The surface covered by this antibody Fv lay on a ubiquitin-like domain-containing protein from Trypanosomatidae. It comprised an exposed strand, the acidic end of a helix with the loop that follows, and the C-terminal tail.

Target sequence: MTFSFSVISTTGQRISIAVLGPDNTVGDIKAKLEETEGIPQKMIMLVHSGRKLEDDATLEQCNIHAGVTINMVLALRAGH

Starting antibody: VH: EVQLQQSGTVLARPGTSVKMSCKASGYTFTENEIHWVKQRPGQGLEWIGSIDPENGKTNYKQKFKGKAKLTAVTSASTAYMEVNSLTNEDSAVYYCTRAGILGPFVYWGQGTLVTVSA VL: DIQMTQTTSSLSASLGDRVTIGCRASQDVGHYLNWYQQKPDGAVRLLIYYAEYLRSGVPSRFSGSGSGTHFSLTISNLEQEDIGTYFCHQSYSSVQTFGSGTKLEIK

The predicted pose of the binder on its target:
């Protein structure tokens, strides 16, 4: 059984994510984004319902269910 | 799992055109750009251009404008590249690749070999 | 267009060696520098992105460094499967460019 939802960046780019279920963590989502998009996990901040999501929280704890859209903010490094 | 499956080897005559395909699976096709890369025998990688499958917007390296045409059919999750007016210089392996948000080419097709000979 | 220069076109090294491949950009590309490995059969994979981050599933003996105009890829403890050609790529500009490649052979 797969559990699907969307992540949207501040520039409006939408990325669909599938994980095994609601027991997966926010950290698992960031690892998936790193794998599929080539974004360092530490640069990813996920936001849902106005709150920053912590890496060890489960999707269930964050009230994230299938079909939900959550926000992503990237903390990019300065070039030098 | 994300896969980009490219069409098979093409043997073509000079002056003709070839249209090759890149079928995507394992992700939502409209969410990421598809880029195309040329590699002549014994040479390096050369970027051709990109297409945004959501709206069909393309960007080309100047030397390929009018030479290559990128299209996408979202209902088939497939990107296409057509190369016209073939010459020996067009003999190459052509890769499709999917870019991630920061621009790295994260997933690559296996390549399509095009051989142009009289 | 931004030119990407890999001055070393080929390298020959022994198993267990540490090798470093350089890449220079003709203008500042920040951290938007990526490294790819092309195997002898033609298969290409992403190794390093954003100058220094290791792609998932790539062995930790690969590392990247640099920013701006000077970048390097280091392979520690060289193994037989590391045979191939290594390319740098800038993704800073809308017009993408690759370095000319560095072929790595094991003697």
């Amino acid at each position: 059984m797969t559990f699907s939802f969307s992540v949207i960046s501040t520039t409006g780019q939408r990325i669909s994510i599938a994980v095994l279920g609601p027991d997966n963590t926010v950290g698992d989502i960031k690892a998936k984004l790193e794998e599929t998009e080539g974004i360092p996990q530490k640069m990813i901040m996920l936001v849902h319902s106005g709150r920053k999501l912590e890496d060890d929280a489960t999707l269930e704890q964050c009230n994230i269910h299938a079909g939900v859209t959550i926000n992503m903010v990237l903390a990019l490094r300065a070039g030098h | 799992e994300v896969q980009l499956q490219q069409s098979g080897t093409v043997l073509a005559r000079p002056g003709t055109s070839v249209k090759m395909s890149c079928k995507a699976s394992g992700y939502t096709f409209t969410e990421n750009e598809i880029h195309w890369v040329k590699q002549r025998p014994g040479q390096g990688l050369e970027w051709i251009g990109s297409i945004d499958p959501e709206n069909g917007k393309t960007n080309y390296k100047q030397k390929f404008k009018g030479k290559a045409k990128l299209t996408a059919v979202t209902s088939a999750s497939t990107a296409y590249m057509e190369v016209n007016s073939l010459t020996n210089e067009d003999s190459a392996v052509y890769y499709c690749t999917r870019a991630g948000i920061l621009g790295p080419f994260v997933y690559w097709g296996q390549g399509t070999l095009v051989t142009v000979s009289a | 267009d931004i030119q990407m220069t890999q001055t070393t076109s080929s390298l020959s090294a022994s198993l267990g060696d540490r090798v470093t491949i350089g890449c220079r950009a003709s203008q500042d590309v920040g951290h938007y520098l990526n490294w790819y490995q092309q195997k002898p059969d033609g298969a290409v994979r992403l190794l390093i992105y954003y100058a220094e981050y290791l792609r998932s599933g790539v062995p930790s003996r690969f590392s990247g460094s640099g920013s701006g105009t000077h970048f390097s890829l280091t392979i520690s403890n060289l193994e037989q499967e590391d045979i191939g050609t290594y390319f740098c790529h800038q993704s800073y500009s809308s017009v993408q460019t690759f370095g000319s490649g560095t072929k790595l052979e094991i003697k």

All structures and outcomes here were computed, not measured, so every effect on binding is a prediction. Antibody residues are labeled HC (heavy chain) or LC (light chain), and unlabeled residues belong to the target. Numbering runs sequentially along each chain.

In the starting model, the HC loops covered target residues Gln13 to Ser16, Thr36, Glu37, Ile39 and Leu76, while the LC met the stretch from Glu34 to Met43, along with Arg77. Each variant was compared with the parent sequence, meaning the best design up to that point.

## Variant 1: HC 32 and LC 53

Changing HC asparagine 32 to tyrosine and LC tyrosine 53 to arginine gave a far poorer predicted binder. In the parent, HC Asn32 in CDR-H1 hydrogen-bonded to Glu37, and LC Tyr53 in CDR-L2 rested against Pro40 and Lys42. The variant could not be placed reliably on the target. Crowding near Glu37 or a positive charge beside Lys42 could have been responsible.

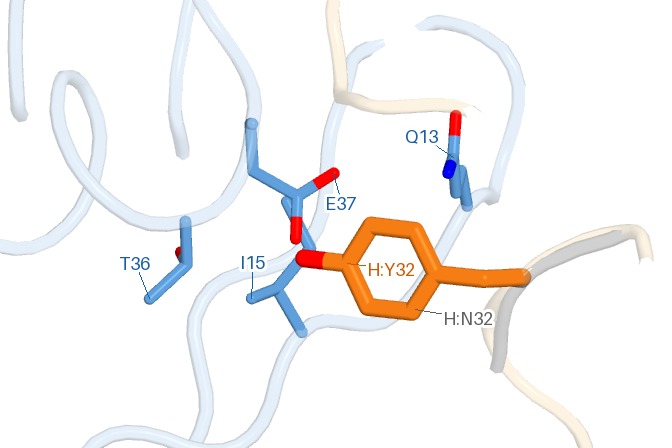
HC asparagine 32 to tyrosine, laid onto the parent's pose near Gln13, Ile15, Thr36 and Glu37, with the old side chain gray, the new one orange and target residues blue. The close-ups each come from a single predicted structure, whose polar contacts are dashed; the text follows the consensus of the predictions, so the two can differ.

## Variant 2: LC 28

With LC aspartate 28 changed to isoleucine, the design ranked about the same. This CDR-L1 position went from grazing His80 to packing against it. A contact with the last residue of a probably mobile tail seemed to be worth little, and the change was not kept.

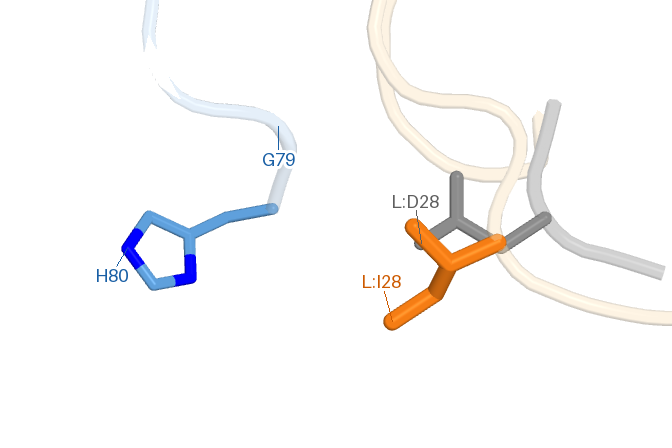
LC aspartate 28 to isoleucine, beside Gly79 and His80.

## Variant 3: LC 49

The change of LC tyrosine 49 to lysine ranked far worse. Although a framework residue, LC Tyr49 hydrogen-bonded to Glu34 and lay across Gly38, Ile39 and Pro40. Lysine might in principle pair with Glu34, but it lacks a flat ring to cover that loop, and no dependable complex emerged.

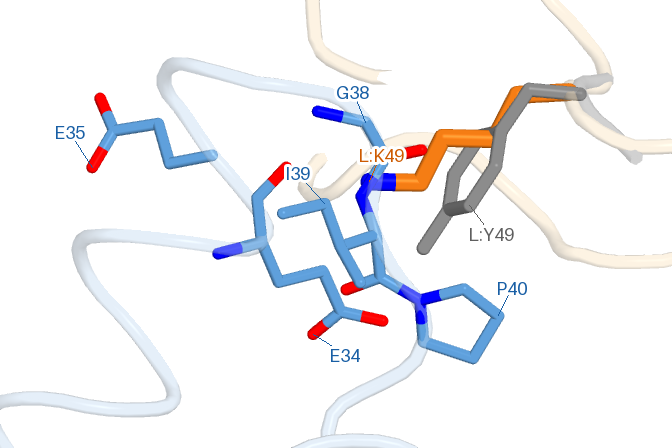
LC tyrosine 49 to lysine, superimposed on the parent's pose near Glu34 and Gly38 to Pro40.

## Variant 4: HC 32 and 106

Pairing HC asparagine 32 to tyrosine with HC valine 106 to lysine produced a much poorer predicted binder. Both original residues met Glu37, HC Asn32 through a hydrogen bond and HC Val106, in CDR-H3, through packing. The variant's binding mode was uncertain. Both new side chains were longer and may have crowded this glutamate, despite lysine's complementary charge.

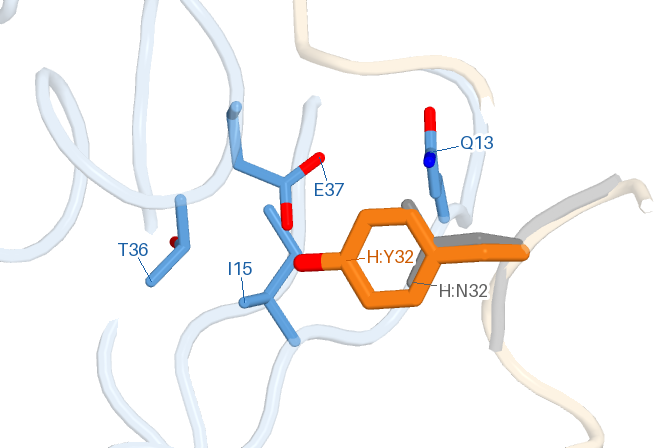
HC asparagine 32 to tyrosine, overlaid on the parent's pose near Gln13, Ile15, Thr36 and Glu37.

## Variant 5: LC 31

LC histidine 31 to tyrosine made a better predicted binder. The histidine, in CDR-L1, had only brushed Arg77 and Ala78, whereas the tyrosine packed against Arg77. An aromatic face suits arginine's long side chain and flat, charged tip, which probably explained the gain. This variant became the parent sequence.

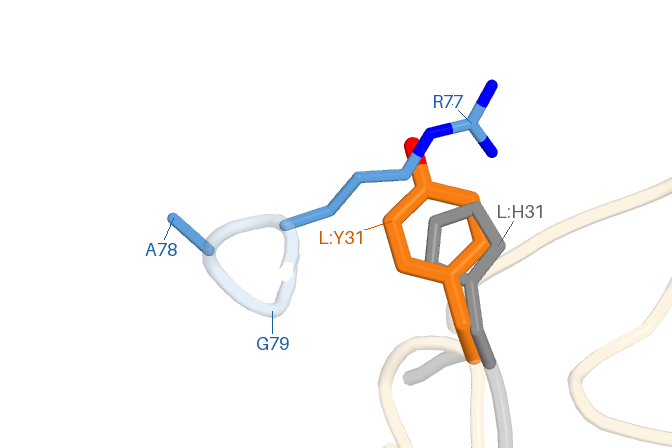
LC histidine 31 to tyrosine, beside Arg77, Ala78 and Gly79.

## Variant 6: HC 102

Changing HC leucine 102 to arginine left the ranking essentially unchanged. The CDR-H3 leucine had lain against Ile39 and Leu76, and arginine made no lasting contact. Elsewhere, HC Pro104 gained packing on Gly38, LC Tyr32 reached Leu76, and LC Arg55 formed a salt bridge with Glu35. These gains may have offset the loss. The parent was retained.

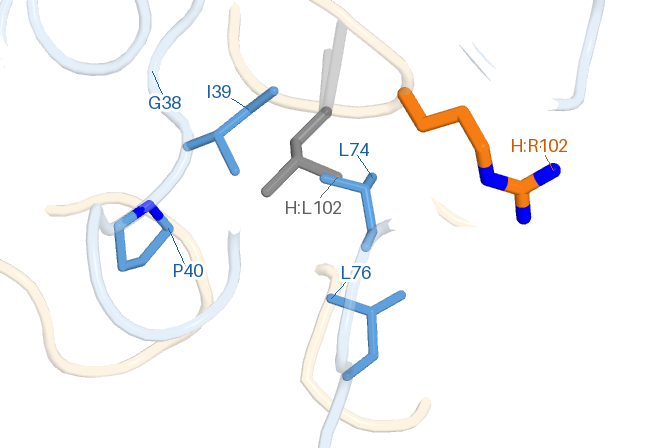
HC leucine 102 to arginine, near Ile39, Pro40, Leu74 and Leu76.

## Variant 7: HC 31 and 101, LC 50

A variant combining HC glutamate 31 to serine, HC isoleucine 101 to methionine and LC tyrosine 50 to alanine ranked much worse. HC Ser31 kept a backbone hydrogen bond to Gln13 but lost the glutamate's packing along Arg14 to Ser16 and its hydrogen bonds to Ser16. LC Ala50 gave up packing on Met43 and a hydrogen bond to the Arg77 backbone, and the salt bridge from LC Glu52 to Arg77 disappeared. HC Met101 reached farther, to Ser9, Met72 and Leu74, but its own effect could not be separated from these losses.

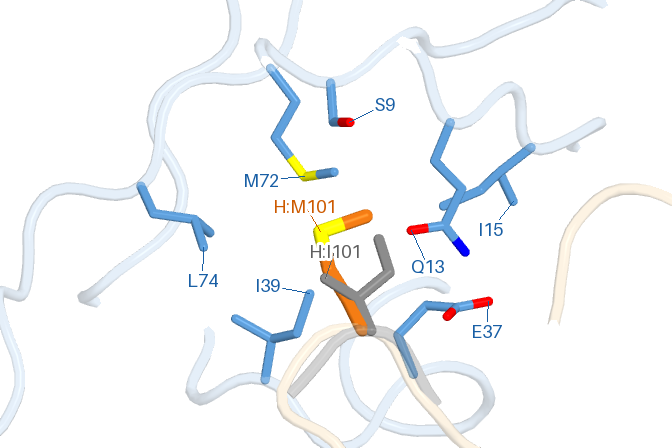
HC isoleucine 101 to methionine, among Ser9, Gln13, Ile15, Glu37, Ile39, Met72 and Leu74.

## Variant 8: HC 28 and LC 31

Together, HC threonine 28 to valine and LC tyrosine 31 to tryptophan gave a far better predicted binder. HC Val28, like the threonine, only skimmed Ser16. LC Trp31 kept the packing on Arg77 and extended to His80. The broader ring offered a plausible explanation, although neither change was tested alone. Both entered the parent sequence.

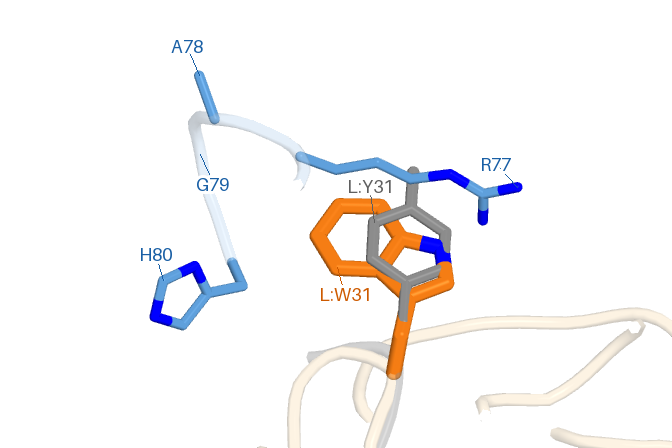
LC tyrosine 31 to tryptophan, alongside the tail from Arg77 to His80.

## Variant 9: HC 32 and 100

The design ranked far worse with HC asparagine 32 changed to histidine and HC glycine 100 to proline. HC Asn32 had hydrogen-bonded to Glu37, which HC Gly100 lightly touched. The modeling did not settle on a trustworthy arrangement. Histidine may have fitted the hydrogen bond poorly, or proline may have distorted CDR-H3 just before HC Ile101, whose backbone bound Glu37.

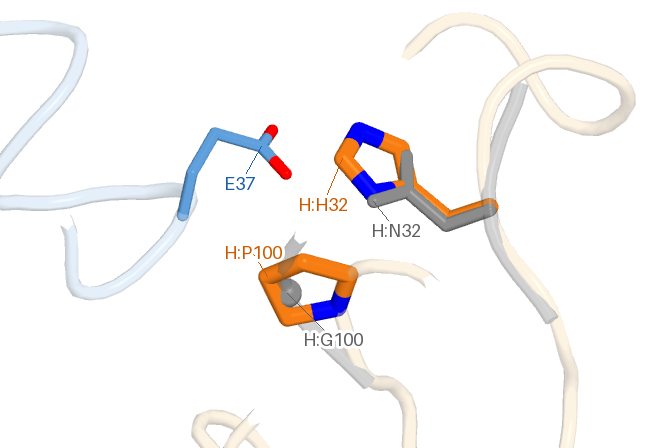
HC asparagine 32 to histidine and HC glycine 100 to proline, laid onto the parent's pose around Glu37.

## Variant 10: HC 101

On its own, HC isoleucine 101 to glycine yielded a much poorer predicted binder. The backbone hydrogen bonds to Glu37 survived, but packing against Ile15 and Ile39 vanished. Those bonds were apparently insufficient without a side chain to cover the neighboring hydrophobic patch. Glycine may also have loosened the loop.

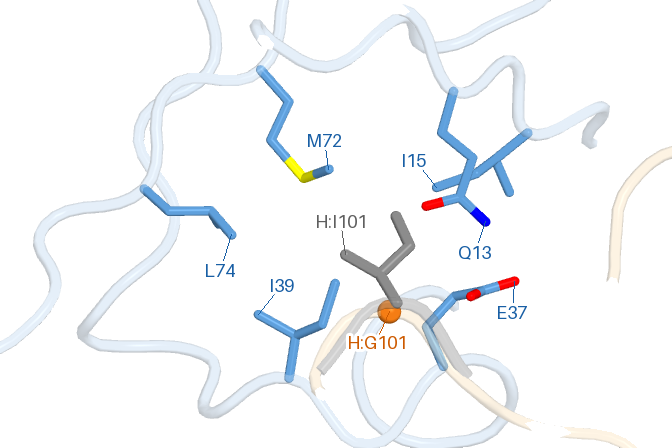
HC isoleucine 101 to glycine, near Ile15, Glu37, Ile39, Met72 and Leu74.

## Variant 11: HC 32 and 104

HC asparagine 32 to threonine, made with HC proline 104 to glycine, ranked much worse. HC Thr32 lost the hydrogen bond to Glu37 and merely grazed Gln13, while HC Gly104 lost the proline's light contact with Glu37 and Gly38. HC Tyr107 gained a hydrogen bond to the Glu35 backbone, but HC Ile101 lost one to Glu37, HC Leu102 left Leu76, and HC Val106 left Thr36. The scattered losses suggested that CDR-H3 had shifted, which either change could have caused.

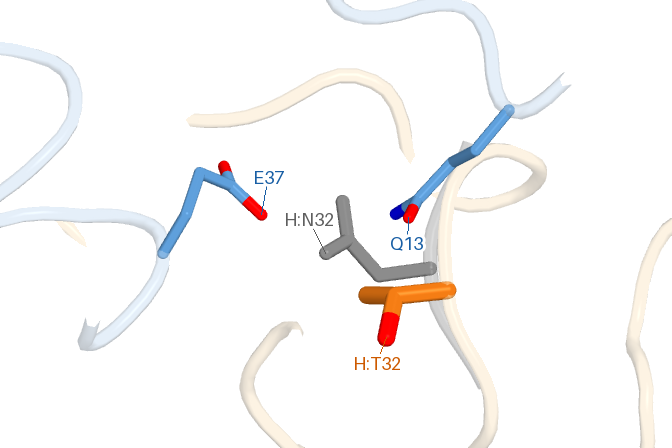
HC asparagine 32 to threonine, near Gln13 and Glu37.

## Variant 12: LC 49

Changing LC tyrosine 49 to arginine resulted in a far poorer predicted binder. The tyrosine had bonded to Glu34 and covered the loop from Gly38 to Pro40; with arginine, no convincing complex was found. As with lysine, a charge opposite to that of Glu34 seemed unable to replace the ring's fit.

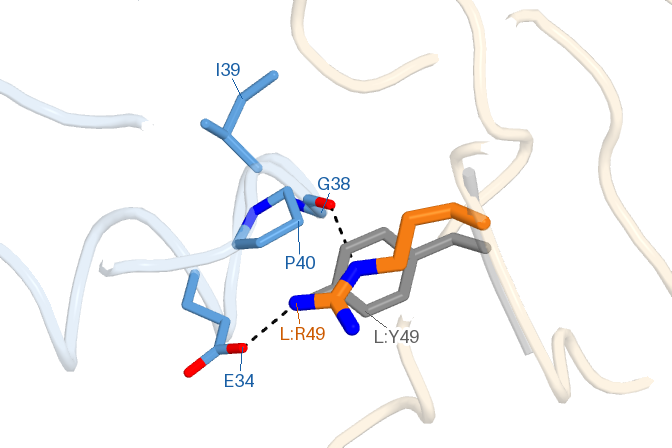
LC tyrosine 49 to arginine, superimposed on the parent's pose near Glu34 and Gly38 to Pro40.

## Variant 13: HC 106, LC 91 and 96

The combination of HC valine 106 to isoleucine, LC serine 91 to alanine and LC glutamine 96 to asparagine ranked better. HC Ile106 still packed on Glu37, although both it and HC Tyr107 lost contact with Thr36. Neither CDR-L3 position made steady contact with the target before or after. The contacts did not explain the gain, and no single change could be credited. All three passed into the parent sequence.

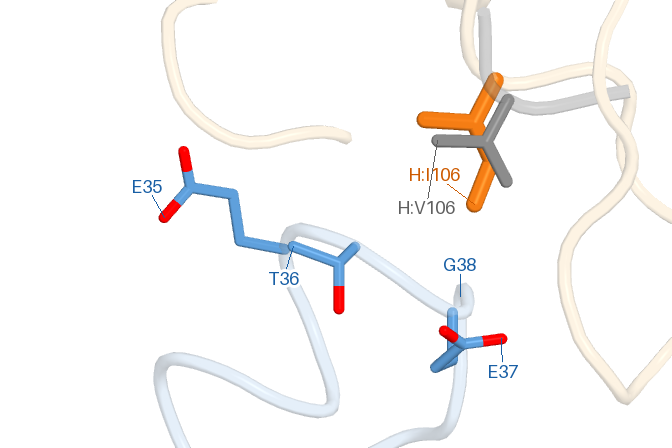
HC valine 106 to isoleucine, beside Glu35, Thr36, Glu37 and Gly38.

## Variant 14: LC 53

LC tyrosine 53 to tryptophan was neither a better nor a poorer predicted binder. Tryptophan preserved the packing on Pro40, Lys42 and Met43 but lost a hydrogen bond to Arg77. Aromatic coverage appeared to matter more here than that bond. The parent kept its tyrosine.

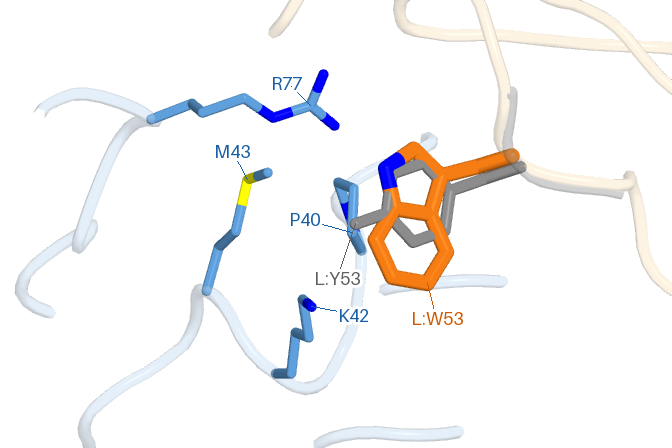
LC tyrosine 53 to tryptophan, near Pro40, Lys42, Met43 and Arg77.

## Variant 15: HC 106

With HC isoleucine 106 changed to histidine, the design ranked far worse. Histidine packed on Thr36 as well as Glu37, but LC Arg55 lost its hydrogen bond to the Glu35 backbone. A polar ring may have fitted this space less well than a branched aliphatic side chain, although the contacts only partly explained so large a drop.

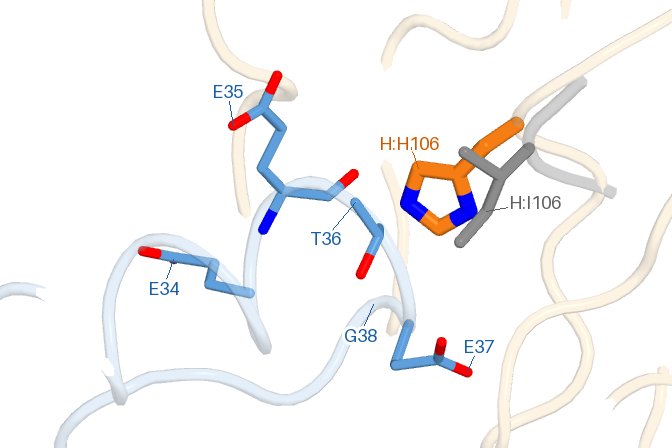
HC isoleucine 106 to histidine, beside the stretch from Glu34 to Gly38.

## Variant 16: LC 32, 49 and 92

Changing LC tyrosine 32 to arginine, LC tyrosine 49 to glutamate and LC tyrosine 92 to serine gave a much poorer predicted binder. LC positions 32 and 92 lost contact with His80. LC Glu49 placed a negative charge near Glu34 and retained packing only on Gly38. LC Arg55 gained a hydrogen bond to the Glu34 backbone, but HC Ile101 lost one to Glu37, LC Tyr50 lost one to Arg77, and HC Leu102 left Leu76. Charge repulsion and the missing rings probably contributed, in unknown proportions.

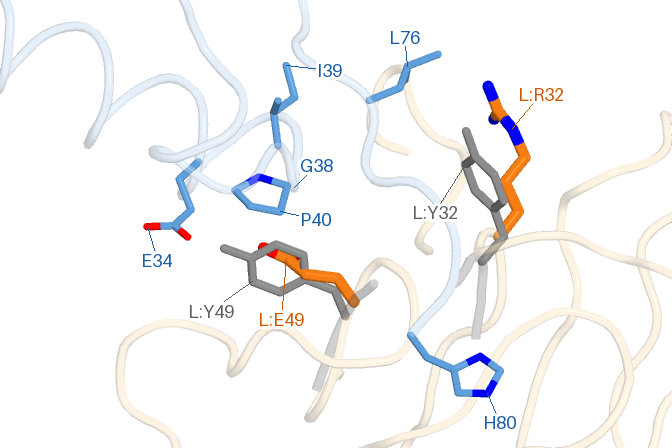
LC tyrosine 49 to glutamate and LC tyrosine 32 to arginine, with Glu34, Gly38 to Pro40, Leu76 and His80.

## Variant 17: HC 101 and LC 55

HC isoleucine 101 to phenylalanine, together with LC arginine 55 to isoleucine, ranked worse. HC Phe101 kept the backbone bonds to Glu37 and reached Ser9, Met72 and Leu74, while LC Ile55 lost the hydrogen bond to the Glu35 backbone. HC Tyr107 regained Thr36, but HC Leu102 left Ile39 and LC Tyr50 left Pro40. The bulkier ring may have displaced its neighbors, or the lost bond may have been the greater cost.

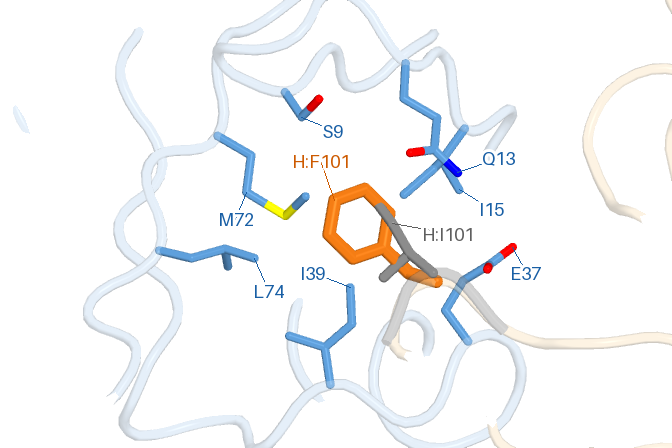
HC isoleucine 101 to phenylalanine, among Ser9, Gln13, Ile15, Glu37, Ile39, Met72 and Leu74.

## Variant 18: HC 100, LC 49 and 53

A far poorer predicted binder came from changing HC glycine 100 to valine, LC tyrosine 49 to tryptophan and LC tyrosine 53 to asparagine. In the parent, the glycine lay close to Thr36 and Glu37, and both tyrosines packed on Pro40. The variant had no reliable placement. Valine or tryptophan may have been too bulky, or asparagine too small to cover Pro40, Lys42 and Met43.

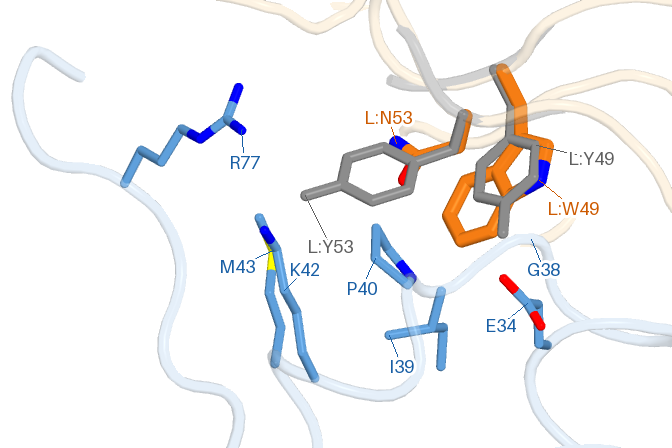
LC tyrosine 49 to tryptophan and LC tyrosine 53 to asparagine, overlaid on the parent's pose near Glu34, Gly38 to Pro40, Lys42, Met43 and Arg77.

## The resulting design

Variant 13 was the best design overall, a far better predicted binder than the starting antibody, with a confidently modeled interface. It differed from the start at HC Val28, HC Ile106, LC Trp31, LC Ala91 and LC Asn96.

Final antibody: VH: EVQLQQSGTVLARPGTSVKMSCKASGYVFTENEIHWVKQRPGQGLEWIGSIDPENGKTNYKQKFKGKAKLTAVTSASTAYMEVNSLTNEDSAVYYCTRAGILGPFIYWGQGTLVTVSA VL: DIQMTQTTSSLSASLGDRVTIGCRASQDVGWYLNWYQQKPDGAVRLLIYYAEYLRSGVPSRFSGSGSGTHFSLTISNLEQEDIGTYFCHQAYSSVNTFGSGTKLEIK

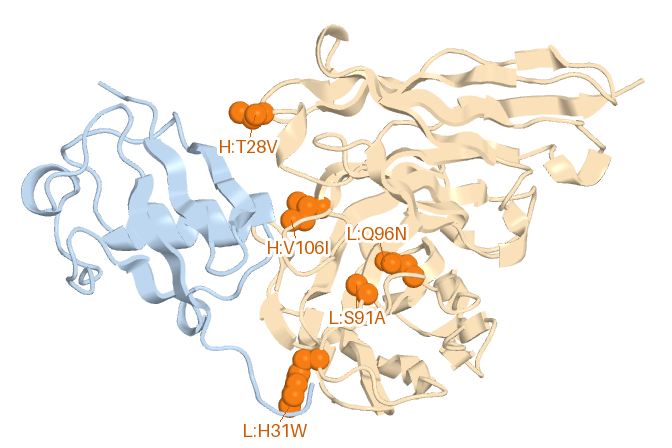
The whole final complex, with the target pale blue, the antibody pale orange and side chains that differ from the start as orange spheres.

The predictions favored a close fit around the target's Glu37, with hydrogen bonds from HC Asn32 and the HC Ile101 backbone, a salt bridge from HC Arg98, and valine or isoleucine at HC 106. HC 101 needed a hydrophobic side chain for Ile15 and Ile39. Every variant replacing HC Asn32 or HC Gly100 ranked far worse, though always with other changes present. The preferred designs also kept HC Glu31 along the strand at Ser16.

On the LC, the predictions favored aromatic surfaces: tyrosine at 49 across Glu34 and the Gly38 to Pro40 loop, tyrosine or tryptophan at 53 over Pro40, Lys42 and Met43, and a large ring at 31 against Arg77. LC Tyr50 and LC Glu52 completed the hold on Arg77, and LC Arg55 bonded to the Glu35 backbone. The changes to avoid were a charge at LC 49, glycine at HC 101 and histidine at HC 106. Added contacts alone, whether with His80 or with Met72 and Leu74, did not ensure a better predicted binder.